The target is a bacterial Crp/Fnr family transcriptional regulator.

Target sequence: MNISLLARDRAFAPITNFTRRSYLPLRRDALWLIKTGVVRTLTVLEDGTAVTLGLWGEGDIVGRVLSQANPYQIECLTPVEATLIPEQNWSEVTQAMLLHMQRSEEFIEILHYKQAESSLLRLFGWLAKRFGQEVEQGKRIDLRLTHQDIADIIGLTRVTVTRLLNEFKRLGVIQRQERQFVVMQDRDPYWHYEI

Starting binder, a nanobody (numbered sequentially along the chain, as is the target): EVQLVESGGGLVQPGGSLRLSCAASGRTALIKSIGWFRQAPGQEREFVALIRILGDSTDYSDSAKGRFTISRDNAKNTVYLQMNSLKPEDTGVYFCAAKPWKKKRFSYWGQGTQVTVSS

This is the structural model for those sequences.
């Protein structure tokens, strides 16, 4: 059972709309439930470097109280619909809190791959699983991520990300459709495989 | 380059189980899918099972479906084939193979591990 979908279906507070690249207000007395769209949580290091702490979509909760990072920001990567879950209702979203911790660990695991190619590949697989829609050639990631956005997510330079993405396009790992990435997948039956 | 090393083969009684391992090393980002093939004496290699590295979707041959399970561990550099309800006709050398992204062929092969199912 998808715990995030159950939390998404609850009617807590009025839905608030946010535009792409805007920020959700920080509340100490409430959590945000994402109804549609995708946000990232981030901090800024002493040298001004943005560090992505996580990516969160439909059914996820986010909020100031879930992090000790300082500064802490919740940025919309798409248009977002979200609703507040006041503190008195937090017991109703315990499963979403557990999922939040599990997804945080998945994200950390991606960042610890030894090779940049492997880390980027795993990031695309993870994005496709979480935010992808089925298309004829594979899964289209329903996000418009810049090369800088990806760099901030996995801790590489923009130049390195650009080089690796070009390699992935050349290798047939990904392609672009309408400014979104498609992670390519085999659709053929196994008897079409050549030895 | 990519290197594949199988392990876990052996002698087992009919109805028994074995778990084969395929350790992948080298530039593993080149790999689209990893599969298991087997070869009995005097026979051509035949497909057993495949797992796709992105998304973990799987395919099975008709003879493997329902009895064998291909999986990948959290380390993501090792692919397993859990073989249950083994029969004498499952006897053979089991090979791990990897298919690169732009190739139609399984281009990287391990040396194989022997599986023998007999009384």
């Amino acid at each position: 059972m998808n715990i995030s979908l159950l939390a998404r279906d609850r009617a807590f507070a009025p839905i608030t709309n946010f535009t792409r690249r805007s920020y959700l207000p920080l509340r100490r007395d409430a959590l945000w439930l994402i109804k549609t769209g995708v946000v990232r949580t981030l901090t800024v290091l002493e040298d001004g470097t943005a560090v992505t702490l996580g990516l969160w979509g439909e059914g996820d909760i986010v909020g100031r109280v879930l992090s000790q990072a300082n500064p802490y920001q919740i940025e919309c990567l798409t248009p977002v619909e979200a609703t507040l879950i006041p503190e008195q209702n937090w017991s109703e979203v315990t499963q979403a809190m557990l999922l939040h911790m599990q997804r945080s660990e998945e994200f950390i695991e991606i960042l610890h791959y030894k090779q940049a190619e492997s880390s980027l590949l795993r990031l695309f697989g993870w994005l496709a699983k979480r935010f992808g829609q089925e298309v004829e050639q594979g899964k289209r990631i329903d996000l418009r991520l810049t090369h800088q956005d990806i760099a901030d997510i996995i801790g590489l330079t923009r130049v390195t990300v650009t080089r690796l993405l070009n390699e992935f396009k050349r290798l047939g790992v990904i392609q672009r459709q309408e400014r979104q990435f498609v992670v390519m997948q085999d659709r053929d039956p196994y008897w079409h495989y050549e030895i | 380059e990519v290197q594949l090393v199988e392990s876990g083969g052996g002698l087992v009684q009919p109805g028994g189980s074995l778990r084969l391992s395929c350790a992948a090393s080298g530039r593993t980002a080149l790999i689209k899918s990893i599969g298991w093939f087997r070869q009995a004496p005097g026979q051509e290699r035949e497909f057993v099972a495949l797992i796709r590295i992105l998304g973990d979707s799987t395919d099975y041959s008709d003879s493997a479906k329902g009895r064998f399970t291909i999986s990948r561990d959290n380390a993501k550099n090792t692919v397993y084939l859990q073989m249950n309800s083994l029969k004498p006709e499952d006897t053979g050398v089991y090979f791990c193979a990897a298919k690169p992204w732009k190739k139609k062929r399984f281009s990287y092969w391990g040396q194989g591990t022997q599986v023998t199912v007999s009384s």

All structures and outcomes here come from computation, and none was measured in an experiment.

## Mutant 1: CDR2 and CDR3

Do p.Arg52His and p.Trp101Lys together make the binder bind the target better?

Prediction: No, it binds worse, and the starting design remains the running best.

In the starting design, Arg52 rests against the target's Asp186 and hydrogen-bonds to its Tyr193, while Trp101 lies on the target's Val173. Histidine has less reach than arginine, and lysine lacks tryptophan's broad nonpolar face. The mutant has no reliable pose, however, and neither change can be singled out.

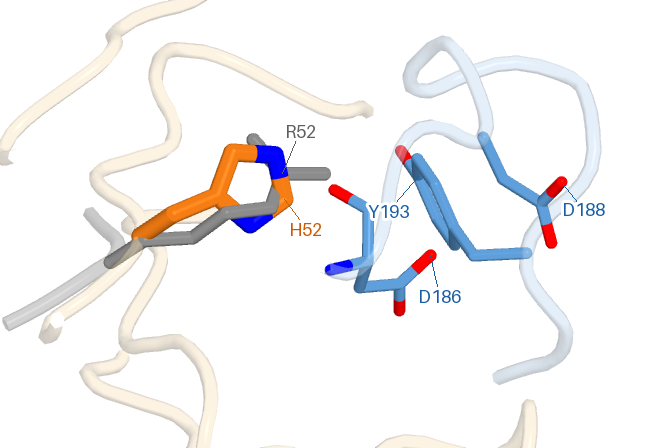
Position 52 in p.Arg52His, with the old side chain gray, the new one orange and the target's Asp186, Asp188 and Tyr193 blue. Throughout, dashed lines are the polar contacts of just the one model drawn; the discussion ignores those that don't recur across predictions.

## Mutant 2: CDR1 and CDR2

Does the variant with p.Thr28Asp and p.Leu54Ile show enhanced affinity over the running best?

Prediction: No, diminished. Neither change is kept.

The binder's Thr28 only grazes the target's Ser118, whereas Leu54 sits against the target's Leu121. Aspartate adds a negative charge, and isoleucine branches closer to the backbone than leucine. Either might disturb the fit, but the mutant cannot be placed with confidence, so the cause stays open.

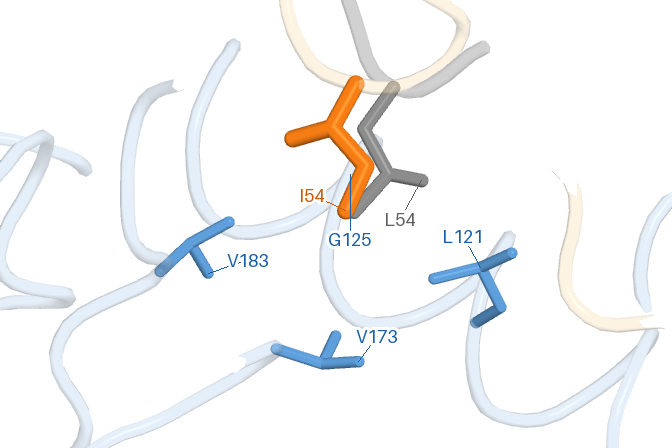
The p.Leu54Ile change with the target's Leu121, Gly125, Val173 and Val183.

## Mutant 3: CDR1

Is p.Ala29Val positive, negative or null for affinity?

Prediction: Strongly positive, most likely. This mutant becomes the running best.

Ala29 touches only Glu117 on a target helix. Valine keeps that contact and also reaches the target's Ser118 and Leu121, so its extra methyl groups probably fill space that alanine leaves empty. Polar contacts rearrange too: the binder's Ser33 gains a hydrogen bond to the target's Asp186, while Lys32 loses its salt bridge to that residue.

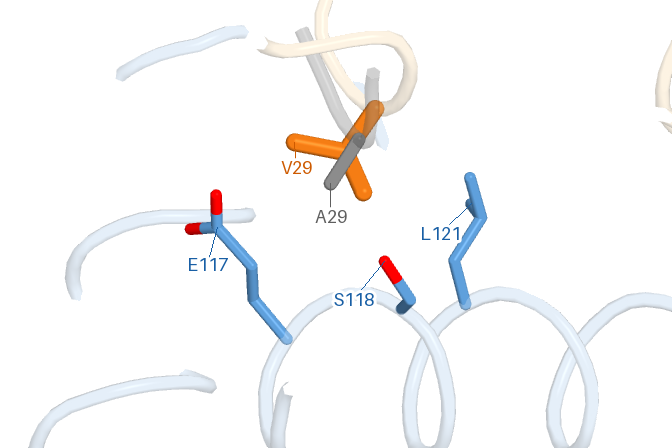
The p.Ala29Val change with the target's Glu117, Ser118 and Leu121.

## Mutant 4: CDR3

Is the p.Phe106Gly variant likely to gain or lose affinity for the target?

Prediction: Likely to lose affinity, so Phe106 stays.

The binder's Phe106 lies against Tyr193 near the target's C-terminus. Glycine makes no lasting contact, and the binder shifts on the target. Removing the ring takes away a nonpolar surface and makes the loop more flexible, both plausible reasons for the loss.

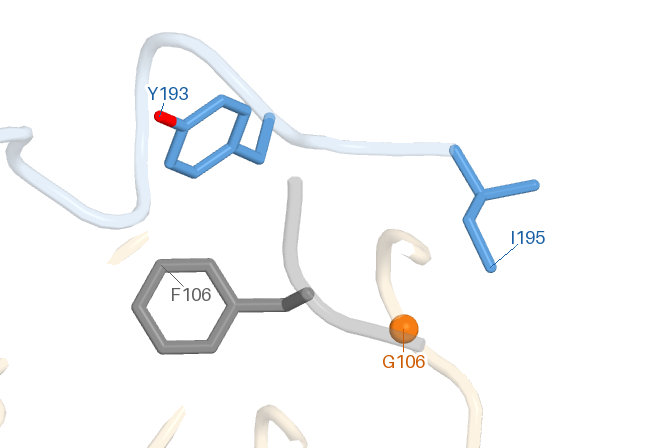
The p.Phe106Gly change with the target's Tyr193 and Ile195.

## Mutant 5: CDR1 and CDR2

Would p.Val29Ala with p.Gly55Ser be a gain or a loss for binding?

Prediction: A loss. The running best keeps Val29 and Gly55.

Back as alanine, binder residue 29 lets go of the target's Ser118 and Leu121 and touches only Glu117. Residue 55 has no stable contact as either glycine or serine. Since valine alone helps in mutant 3, its removal is the likelier cause.

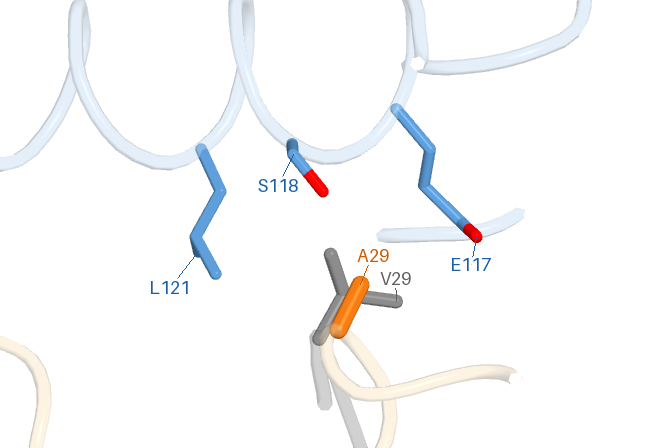
The p.Val29Ala change with the target's Glu117, Ser118 and Leu121.

## Mutant 6: CDR2 and CDR3

Do p.Leu50Asn and p.Lys102Leu make the binder bind better?

Prediction: No, it binds worse, and both changes are dropped.

The binder's Leu50 leans on the target's Tyr193, a contact that the more polar asparagine loses. Leucine at 102 still lies against the target's Leu171 and Gly172, but has no amino group to replace lysine's hydrogen bond to the backbone of target Arg170. Either loss, or both, could explain the result.

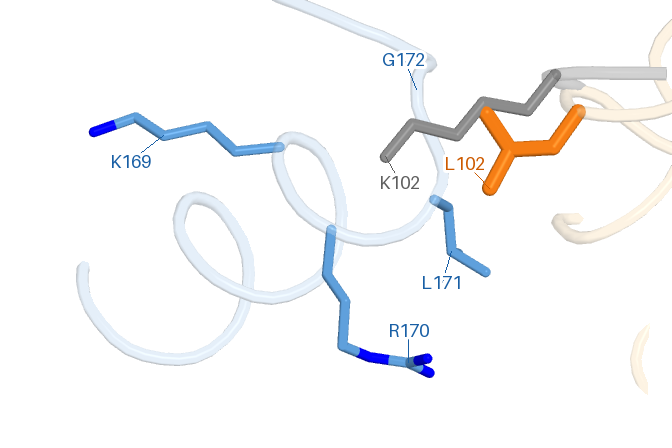
The p.Lys102Leu change with the target's Lys169, Arg170, Leu171 and Gly172.

## Mutant 7: CDR2

Does the p.Leu54Asp variant show enhanced affinity over the running best?

Prediction: No, greatly diminished. Leu54 stays.

In the running best, Leu54 nestles among the target's Leu121, Gly125 and Val183, and its backbone hydrogen-bonds to the target's Gln185. With aspartate, no dependable pose emerges. Burying a charge in this nonpolar patch would strip it of water without offering a partner, which probably accounts for the large drop.

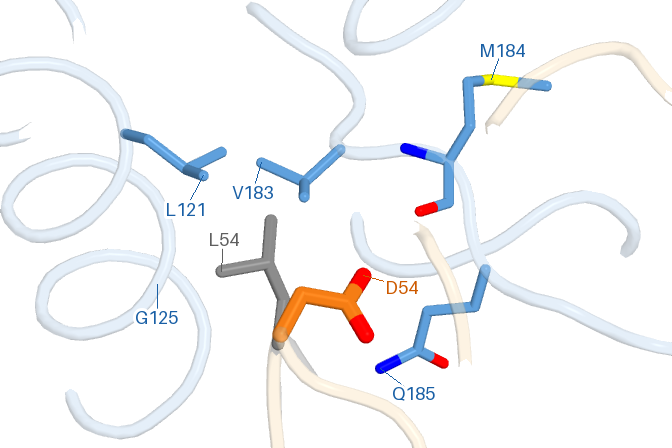
The p.Leu54Asp variant laid onto the earlier design's pose, with the target's Leu121, Gly125, Val183 and Gln185.

## Mutant 8: CDR1

Are p.Arg27Ala and p.Ser33Ala together positive, negative or null for affinity?

Prediction: Strongly negative, most likely. Neither is carried forward.

The binder's Arg27 forms salt bridges with Glu117 and Glu167 on the target's helices, and Ser33 hydrogen-bonds to the target's Asp186. Alanine's methyl group can do neither job, and the mutant's placement is uncertain. Losing these polar links is a plausible cause, though their shares cannot be separated.

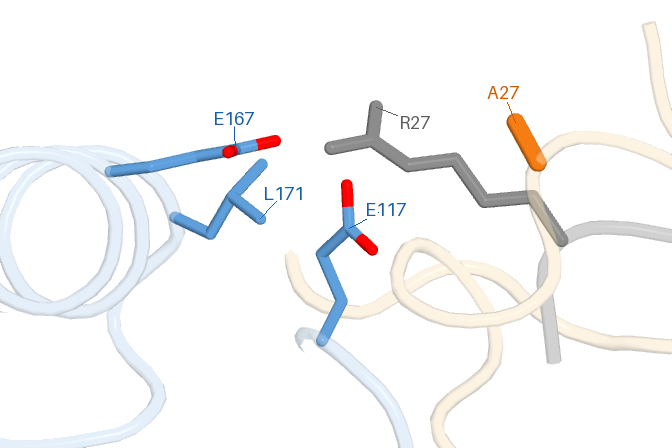
The p.Arg27Ala change with the target's Glu117, Glu167 and Leu171.

## Mutant 9: CDR2 and CDR3

Is the variant with p.Gly55Ser and p.Lys99Arg likely to gain or lose affinity?

Prediction: Likely to gain affinity. Both changes enter the running best.

Arg99 keeps lysine's salt bridge to the target's Asp186 and also rests on its Tyr193, while Ser55 just brushes the target's Gln185. The binder's Lys32 regains its salt bridge to Asp186 as Ser33 loses its hydrogen bond there. Arginine's flat, charged end suits a site with both an acid and an aromatic ring, but neither change is tested alone.

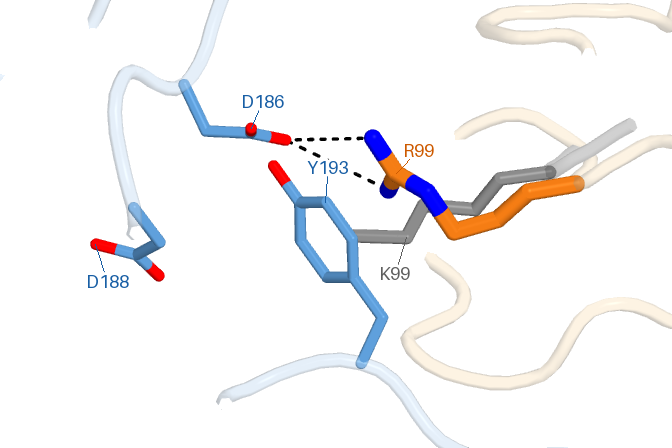
The p.Lys99Arg change with the target's Asp186, Asp188 and Tyr193.

## Mutant 10: CDR2

Would p.Arg52Pro be a gain or a loss for binding?

Prediction: Neither one. The running best is unchanged.

By now Arg52 makes a salt bridge with the target's Asp186 and a hydrogen bond to the backbone of its Asp188. Proline gives these up, but the binder's Ile53 backbone and Asn74 gain hydrogen bonds to the target's Arg122. The exchange seems to come out even, so a lost salt bridge need not mean a weaker design.

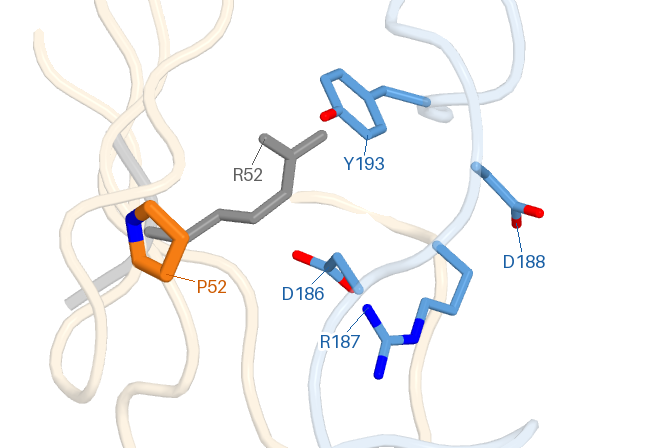
The p.Arg52Pro change with the target's Asp186, Arg187, Asp188 and Tyr193.

## Mutant 11: CDR3

Does p.Ser107Asp make the binder bind the target better?

Prediction: No, it binds worse, so Ser107 is retained.

Neither serine nor aspartate at this binder position stays in touch with the target, so direct contacts do not explain the result. Elsewhere, Leu50 leaves the target's Tyr190, and Arg52 loses its hydrogen bond to the target's Asp188 backbone. The effect may be indirect, through loop shape or overall charge.

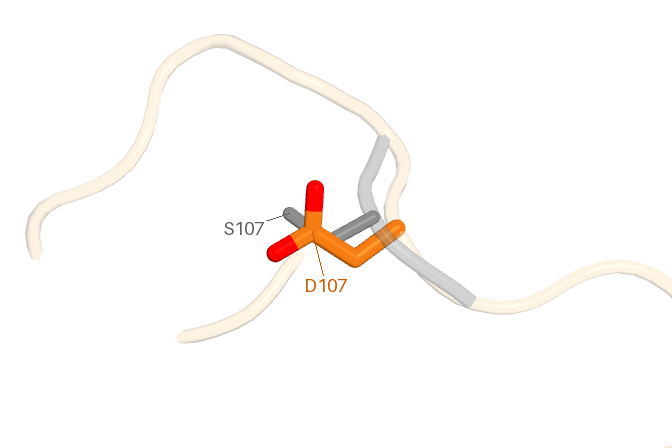
The p.Ser107Asp change, with no target residue close enough to be drawn.

## Mutant 12: CDR1

Does the p.Lys32Thr variant show enhanced affinity over the running best?

Prediction: No, diminished. Lys32 stays.

The binder's Lys32 runs alongside the target's Gln185 and forms a salt bridge with its Asp186. Threonine, short and uncharged, scarcely reaches Asp186. This acidic part of the target's loop appears to prefer a long, positive side chain at position 32.

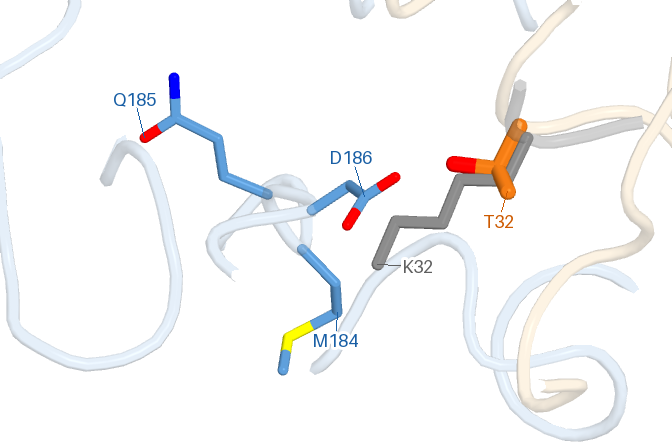
The p.Lys32Thr change with the target's Met184, Gln185 and Asp186.

## Mutant 13: CDR1 and CDR3

Are p.Arg27Asp and p.Arg99Leu together positive, negative or null for affinity?

Prediction: Strongly negative, most likely. Both arginines remain in the running best.

Asp27 loses arginine's salt bridges to the target's Glu117 and Glu167, which would tend to repel it. Leu99 still touches the target's Tyr193 but cannot pair with its Asp186, and the binder's Lys32 loses its salt bridge there too. Poorer charge matching at these acidic sites is the likely cause, with neither change isolated.

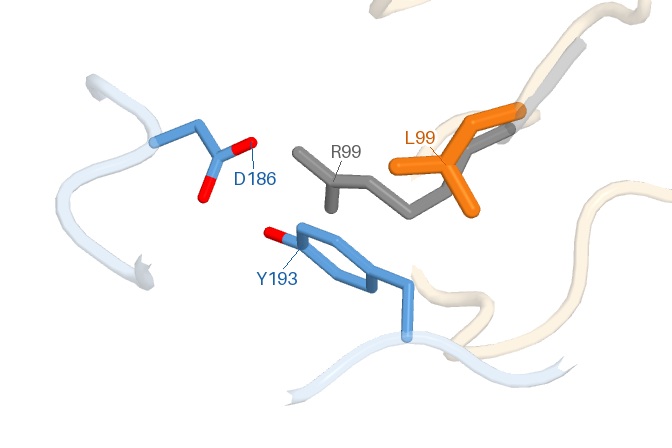
The p.Arg99Leu change with the target's Asp186 and Tyr193.

## Mutant 14: CDR3

Is the p.Phe106Lys variant likely to gain or lose affinity for the target?

Prediction: Likely to lose a great deal of affinity. Phe106 is kept.

Phe106 rests on the target's Tyr193 and makes a backbone-to-backbone hydrogen bond with its Glu194. Lysine only skims Glu194, the binder moves, and its Leu50 also parts from Tyr193. Together with the glycine mutant, this suggests that the site needs a bulky nonpolar group, even with an acid next door.

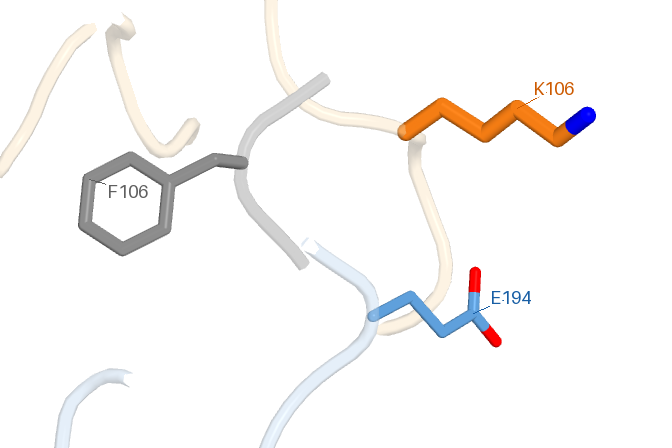
The p.Phe106Lys change, with the old binder laid onto the new pose and the target's Glu194 drawn.

## Mutant 15: CDR1 and CDR2

Would p.Ser33Thr with p.Arg52Pro be a gain or a loss for binding?

Prediction: A gain. This mutant takes over as the running best.

Thr33 hydrogen-bonds to the target's Asp186, where Ser33 has no firm contact in the preceding design. Pro52 again gives up arginine's contacts, while the binder's Ile53 and Asn74 bond to the target's Arg122. Because proline alone is neutral in mutant 10, threonine appears to supply the gain, at least alongside Pro52. Its methyl group may help hold the hydroxyl in place.

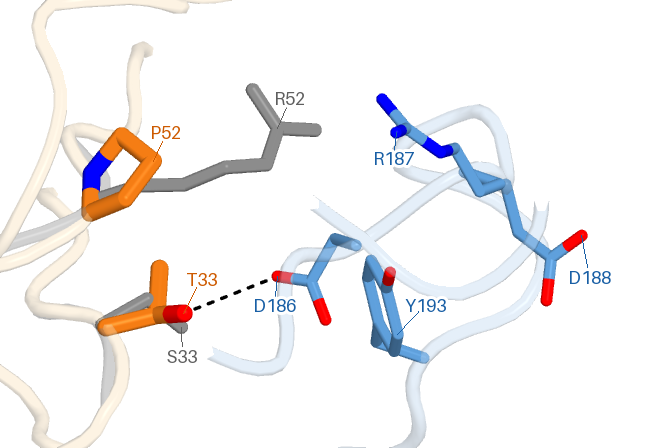
The p.Arg52Pro and p.Ser33Thr changes with the target's Asp186, Arg187, Asp188 and Tyr193.

## Mutant 16: CDR1 and CDR3

Do p.Lys32Tyr and p.Arg99Lys make the binder bind better?

Prediction: No, it binds far worse, and neither change is adopted.

Tyr32 loses lysine's contacts with the target's Gln185 and Asp186, including the salt bridge. Lys99, like arginine, pairs with Asp186 and touches the target's Tyr193. CDR1 also rearranges, with Val29 leaving the target's Glu117 and Leu121. The contacts and mutant 12 point toward position 32, although Lys99 may contribute.

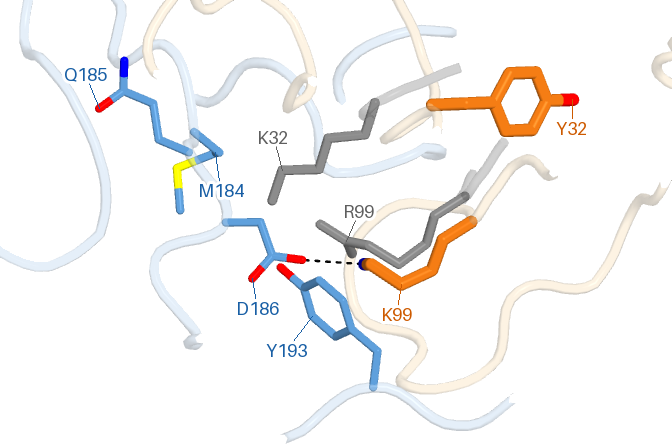
The p.Arg99Lys and p.Lys32Tyr changes with the target's Met184, Gln185, Asp186 and Tyr193.

## Mutant 17: CDR2

Does the p.Ser55Ala variant show enhanced affinity over the running best?

Prediction: No, comparable. Ser55 stays.

Serine and alanine both make only glancing contact with the target's Gln185, so the hydroxyl seems dispensable. The binder's Asp56 picks up a salt bridge with the target's Lys129, without a clear predicted benefit.

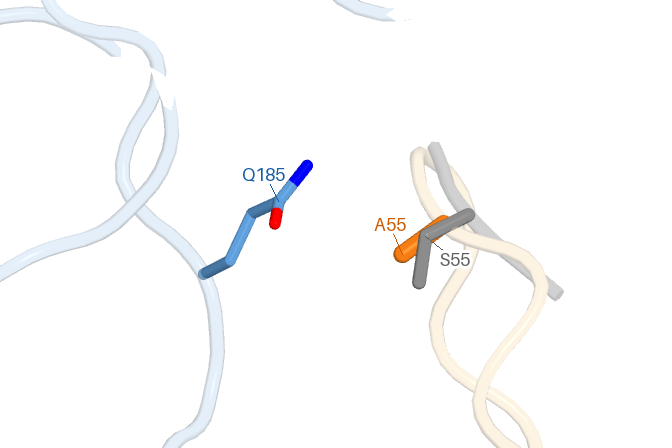
The p.Ser55Ala change with the target's Gln185.

## What this target wants from a binder

The best design overall is mutant 15, carrying p.Ala29Val, p.Ser33Thr, p.Arg52Pro, p.Gly55Ser and p.Lys99Arg. Its modelled interface is confident, and it is predicted to bind far better than the starting design.

Final sequence: EVQLVESGGGLVQPGGSLRLSCAASGRTVLIKTIGWFRQAPGQEREFVALIPILSDSTDYSDSAKGRFTISRDNAKNTVYLQMNSLKPEDTGVYFCAARPWKKKRFSYWGQGTQVTVSS

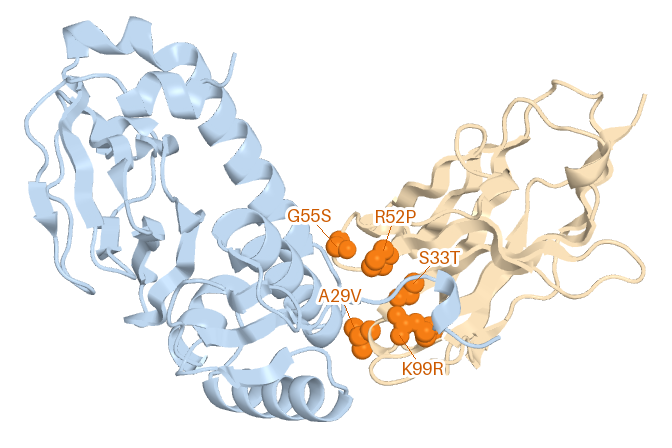
The whole final complex, with the target pale blue, the binder pale orange and the side chains that differ from the start as orange spheres.

The predictions favor well-fitted nonpolar side chains at three binder positions: valine at 29 against the target's Glu117 and Leu121, leucine at 54 against its Leu121 and Gly125, and phenylalanine at 106 against its Tyr193. They also favor positive charge facing the target's acids, with Arg27 toward Glu117 and Glu167, and Lys32 and Arg99 toward Asp186, joined there by the hydroxyl of Thr33. The evidence for positions 27 and 99 comes only from paired changes.

The same caveat applies to keeping the binder's Leu50, which lies on the target's Tyr190 and Tyr193, and Trp101 and Lys102, which cover the region around its Gly172. There is more latitude at 52, which accepts arginine or proline, and at 55, which accepts serine or alanine.

The predictions disfavor shrinking residue 29, putting aspartate at 54, replacing the ring at 106 with glycine or lysine, and removing the positive charges that face the target's acids. They also disfavor aspartate at 107, even though that position lies outside the modelled contacts.